Biochemist: What surface does this nanobody cover on its target, a bacterial YutG/PgpA domain-containing protein? Both chains are numbered sequentially, without antibody numbering.

The target is MAKEGINLKDLINTALEMYIPHPKLGTKEEMARKLREEFKKTFQDVNVCALVIAGLYLEEAGKKGLIPGLSREEYRKDPVHLIADELLGIQIAQYIAGSRALFEFERFDKKKPGILKGLPPVMDDVIGGLIAGVLVKVCS

The starting binder is QLQLVESGGGLVQAGGSLRLSCTASGSTLLMGWFRQGPGKEREFVAYIWVPVDVTYYADSVKGRFTISRDNAKNTLYLQMNSLKSEDTAVYYCAALTLTPDAQHVWGKGTRVTVSS

Structural biologist: It covers a largely hydrophobic, helical surface and a loop near the target's N-terminus. Every structure and outcome here is computed rather than measured.

Biochemist: Each step changes the incumbent, the best binder so far. Should I expect Y56W to boost binding?

Structural biologist: Yes, a boost is predicted, making this the incumbent. At the end of CDR2, tyrosine touches target C49 and hydrogen-bonds to the backbone of F43 and Q44. Tryptophan instead lies against Q44, V46 and C49, so broader packing may outweigh those bonds.

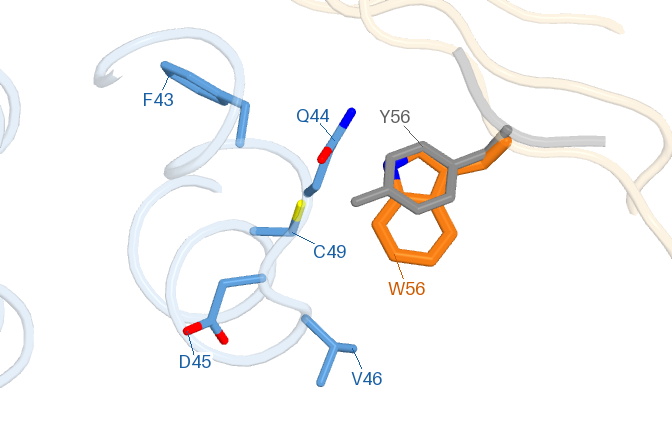
Y56W beside target F43, Q44, V46 and C49, with the old side chain gray, the new one orange and target residues blue. Only one of the repeated predictions is pictured each time, with dashes for its possible hydrogen bonds; the discussion ignores those that don't recur across predictions.

Biochemist: With H104A, does the modelled binder hold on any differently?

Structural biologist: Yes, its predicted hold is far weaker. This CDR3 histidine hydrogen-bonds to target Y57, which alanine's methyl group cannot do, and the variant has no reliable placement.

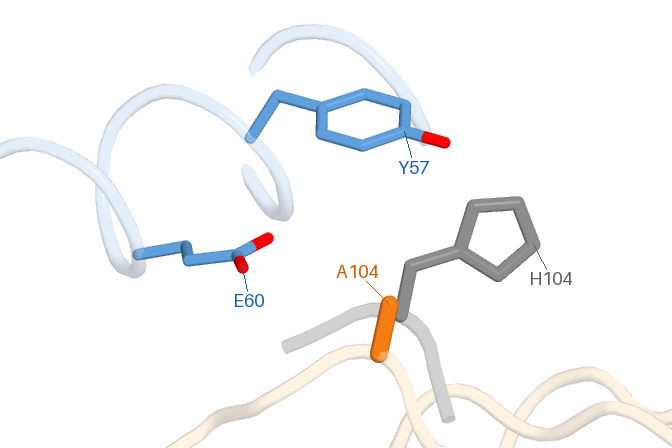
H104A beside target Y57 and E60.

Biochemist: Does L98N leave predicted binding unchanged?

Structural biologist: No, computed binding goes down. In CDR3, leucine nestles against target I6, L119 and M123. Asparagine's position is uncertain, but a polar amide probably suits that greasy patch poorly.

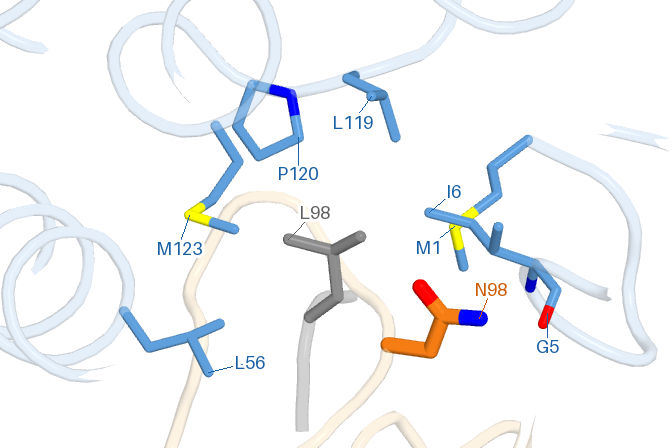
L98N overlaid on the earlier pose, near target I6, L119 and M123.

Biochemist: Would you expect W49V to loosen the hold?

Structural biologist: Yes, I expect it to loosen greatly. This CDR2 tryptophan spans target F43, C49, V52 and I53. Valine is presumably too small to bridge them, though the variant's geometry is unresolved.

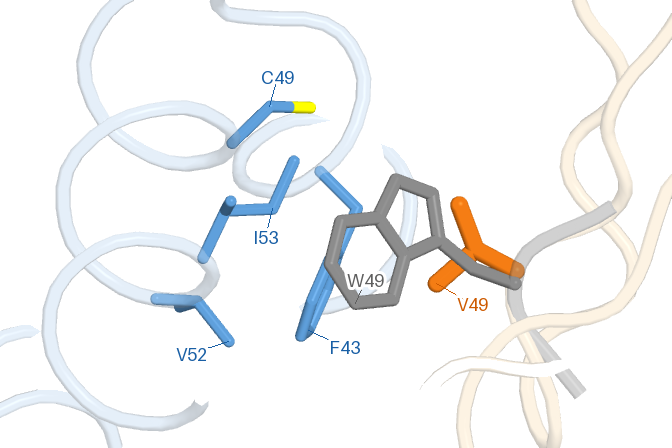
W49V overlaid on the earlier pose, near target F43, C49, V52 and I53.

Biochemist: Does S27T give better predicted affinity than the incumbent has?

Structural biologist: No, far poorer predicted affinity. The CDR1 serine only grazes target K3, E4 and G5, and threonine yields no dependable complex. Such light contacts don't explain so large a loss.

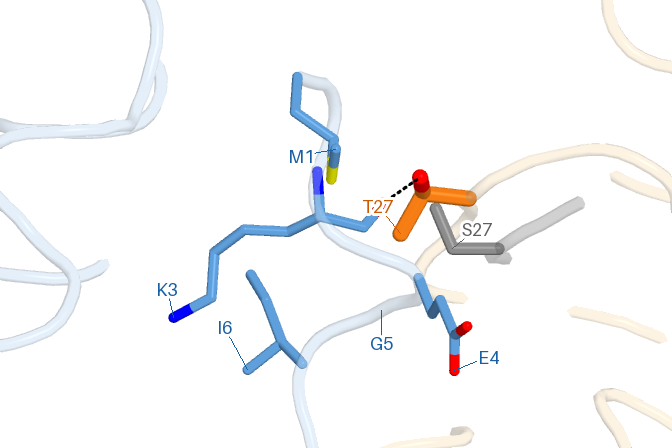
S27T beside target K3, E4 and G5.

Biochemist: Should I expect a boost from Q103Y?

Structural biologist: No, expect about the same binding, so glutamine stays. This CDR3 residue rests against target E60. Tyrosine keeps that contact and adds packing and a hydrogen bond with K63, but binder L96 loses touch with target Y57, perhaps cancelling the gain.

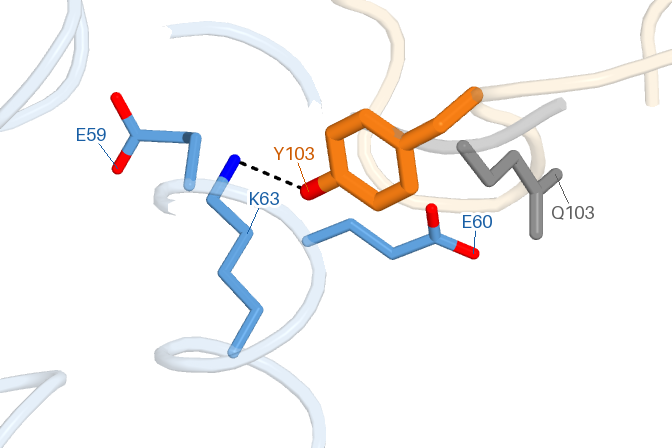
Q103Y beside target E59, E60 and K63.

Biochemist: If we swap in W49F, is the predicted hold any different?

Structural biologist: Yes, the modelled hold weakens sharply, and no trustworthy arrangement emerges. Taken with the valine result, this suggests that target F43, C49, V52 and I53 need tryptophan's full double ring, and that being aromatic is not enough.

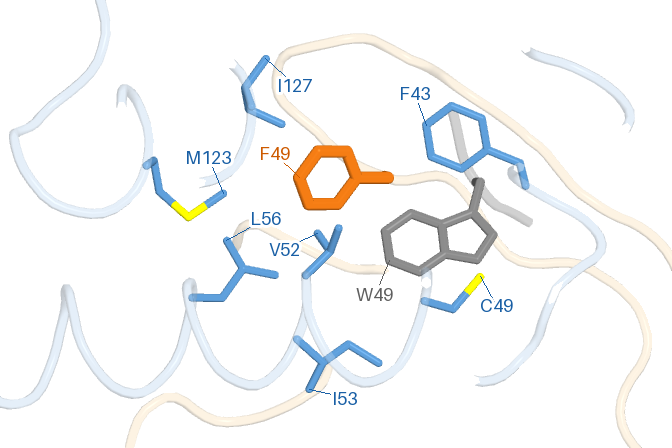
W49F beside target F43, C49, V52 and I53.

Biochemist: Does L96F leave computed binding where it is?

Structural biologist: No, predicted binding goes up, and this becomes the incumbent. From CDR3, both side chains meet target L56 and Y57. The partners are the same, so the larger, flat ring may simply fit them more closely.

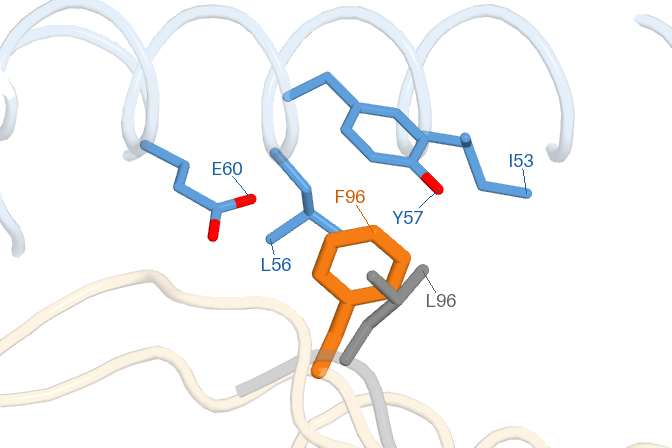
L96F beside target L56 and Y57.

Biochemist: Would you expect T28N to loosen the grip?

Structural biologist: No, the predicted grip is essentially unchanged, and threonine stays. Either residue in this CDR1 position merely brushes target E4, so there seems little to gain or lose.

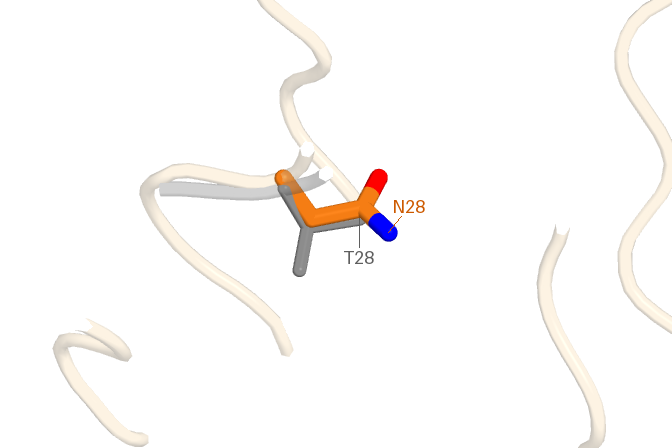
T28N, with no target residue close enough to be drawn.

Biochemist: Does P51Y beat the incumbent's computed affinity?

Structural biologist: No, expected affinity is much poorer. The CDR2 proline sits against target I6 and N7 and forms a backbone-to-backbone hydrogen bond with L8. The variant cannot be placed with confidence, but proline's rigidity may shape the loop for that pairing.

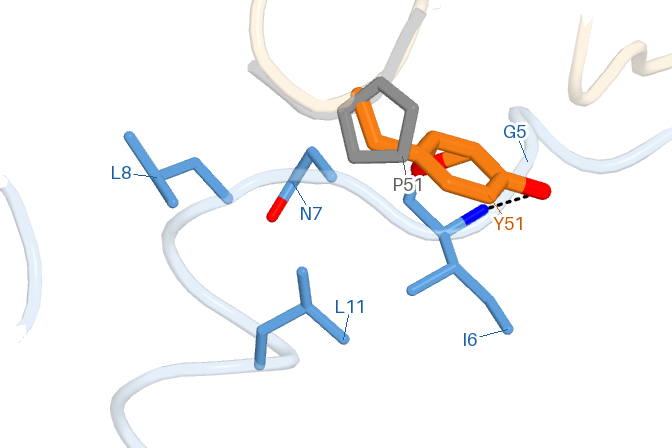
P51Y beside target I6, N7 and L8.

Biochemist: Should I expect W56I to strengthen binding?

Structural biologist: No, expect a steep decline. Tryptophan covers target Q44, V46 and C49, while isoleucine gives no convincing fit. Since tyrosine also sits there, the site seems to favor a broad aromatic ring over a short, branched chain.

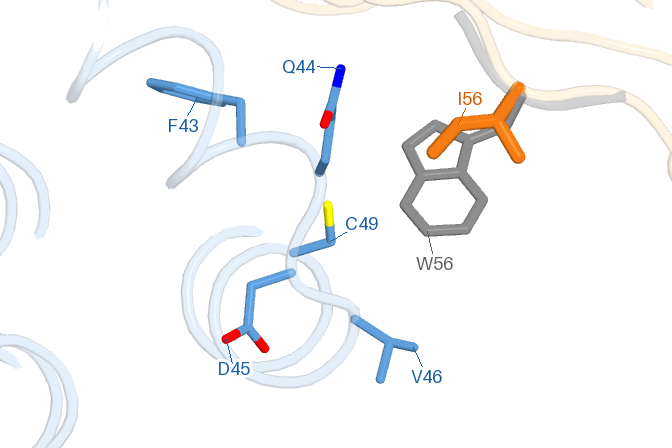
W56I beside target Q44, V46 and C49.

Biochemist: With L30V, does the modelled binder hold on differently?

Structural biologist: Yes, it is predicted to lose hold. Leucine reaches from CDR1 to target I53, whereas valine only skims target L56. Being one carbon shorter probably costs it that reach.

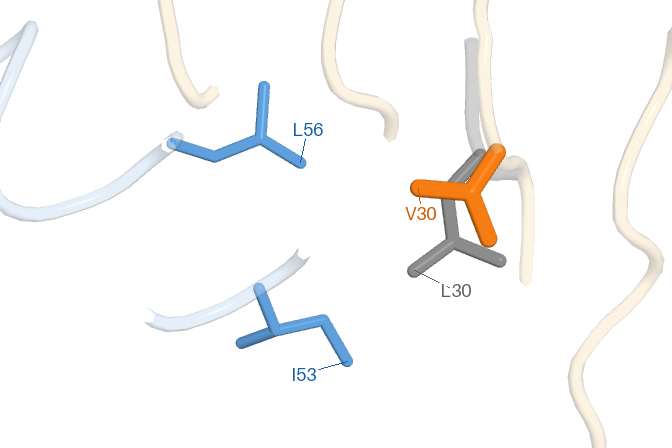
L30V beside target I53 and L56.

Biochemist: Does L29F leave predicted binding unchanged?

Structural biologist: No, computed binding rises greatly, giving a new incumbent. In CDR1, leucine touches just target L56, while phenylalanine also reaches target V52 and I127. The ring plausibly fills a hydrophobic recess that leucine leaves partly empty.

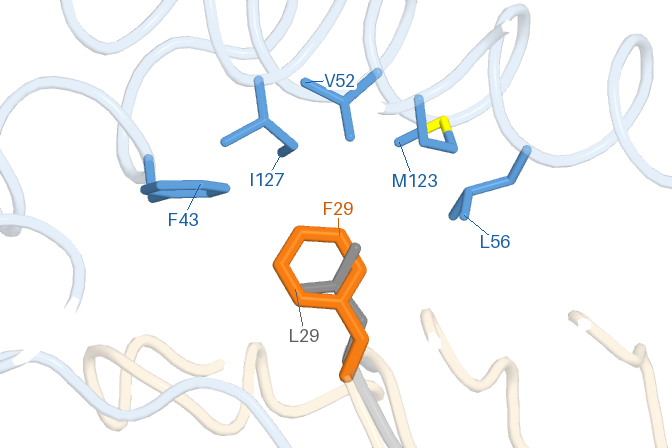
L29F beside target V52, L56 and I127.

Biochemist: Would you expect S27R to loosen the hold?

Structural biologist: Yes, the predicted hold loosens. Serine now rests against target E4, and arginine contacts both E4 and G5, with no salt bridge apparent despite the opposite charges. The contacts don't account for the decline.

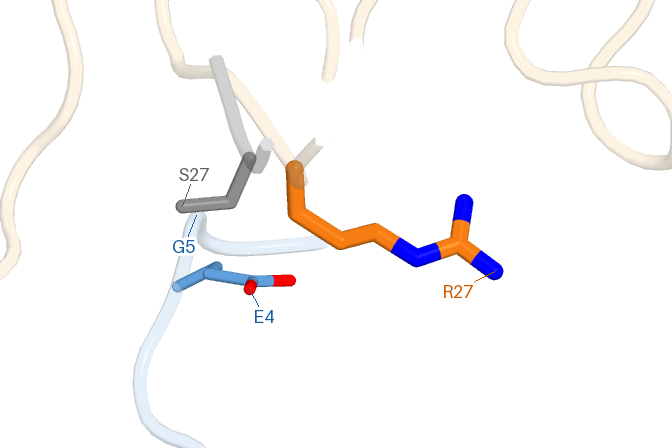
S27R beside target E4 and G5.

Biochemist: Does F96L improve on the incumbent's predicted affinity?

Structural biologist: No, computed affinity is far poorer, so phenylalanine stays. Leucine keeps target L56 but loses Y57. This step suggests that the ring secures that contact more dependably, and still matters with binder F29 present.

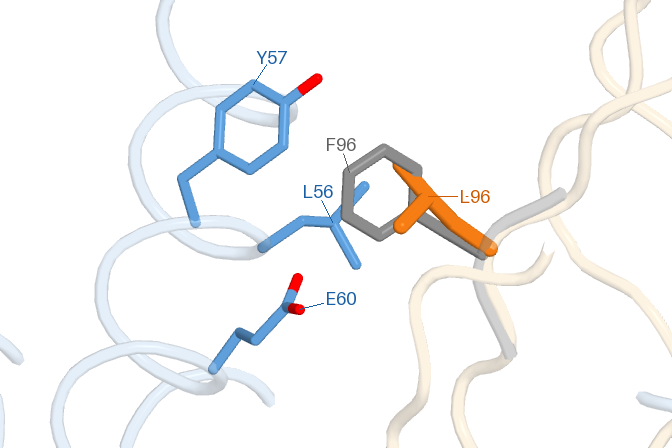
F96L beside target L56, Y57 and E60.

Biochemist: Which design comes out best overall?

Structural biologist: The one carrying Y56W, L96F and L29F, which is predicted to bind far better than the start. In its confidently modelled interface, binder W56 also touches target D45 and hydrogen-bonds to the F43 backbone.

Its sequence is QLQLVESGGGLVQAGGSLRLSCTASGSTFLMGWFRQGPGKEREFVAYIWVPVDVTWYADSVKGRFTISRDNAKNTLYLQMNSLKSEDTAVYYCAAFTLTPDAQHVWGKGTRVTVSS

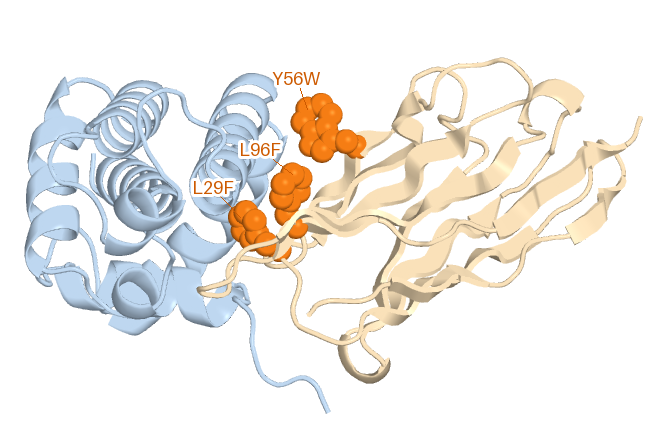
The whole final complex, with the target pale blue, the binder pale orange and binder F29, W56 and F96 as orange spheres.

Biochemist: So what does this target want from a binder?

Structural biologist: The predictions favor large aromatic side chains against its helices. Binder W49 covers target F43, C49, V52 and I53, with binder W56 alongside on target Q44 to V46. Binder F29 and F96 share target L56 and extend to I127 and Y57, respectively.

Around that core, they favor keeping the binder's L30 and L98 for hydrophobic reach, P51 for backbone pairing with target L8, and H104 beside target Y57 and E60. Binder V52 and V54 also lie against target K40 and F43, though no step tests them.

They argue against smaller side chains at binder positions 30, 49, 56, 96 and 104, a polar amide at 98, tyrosine at 51, and threonine or arginine in place of S27. Extra contacts at the polar edge, as with Q103Y, bring no predicted advantage.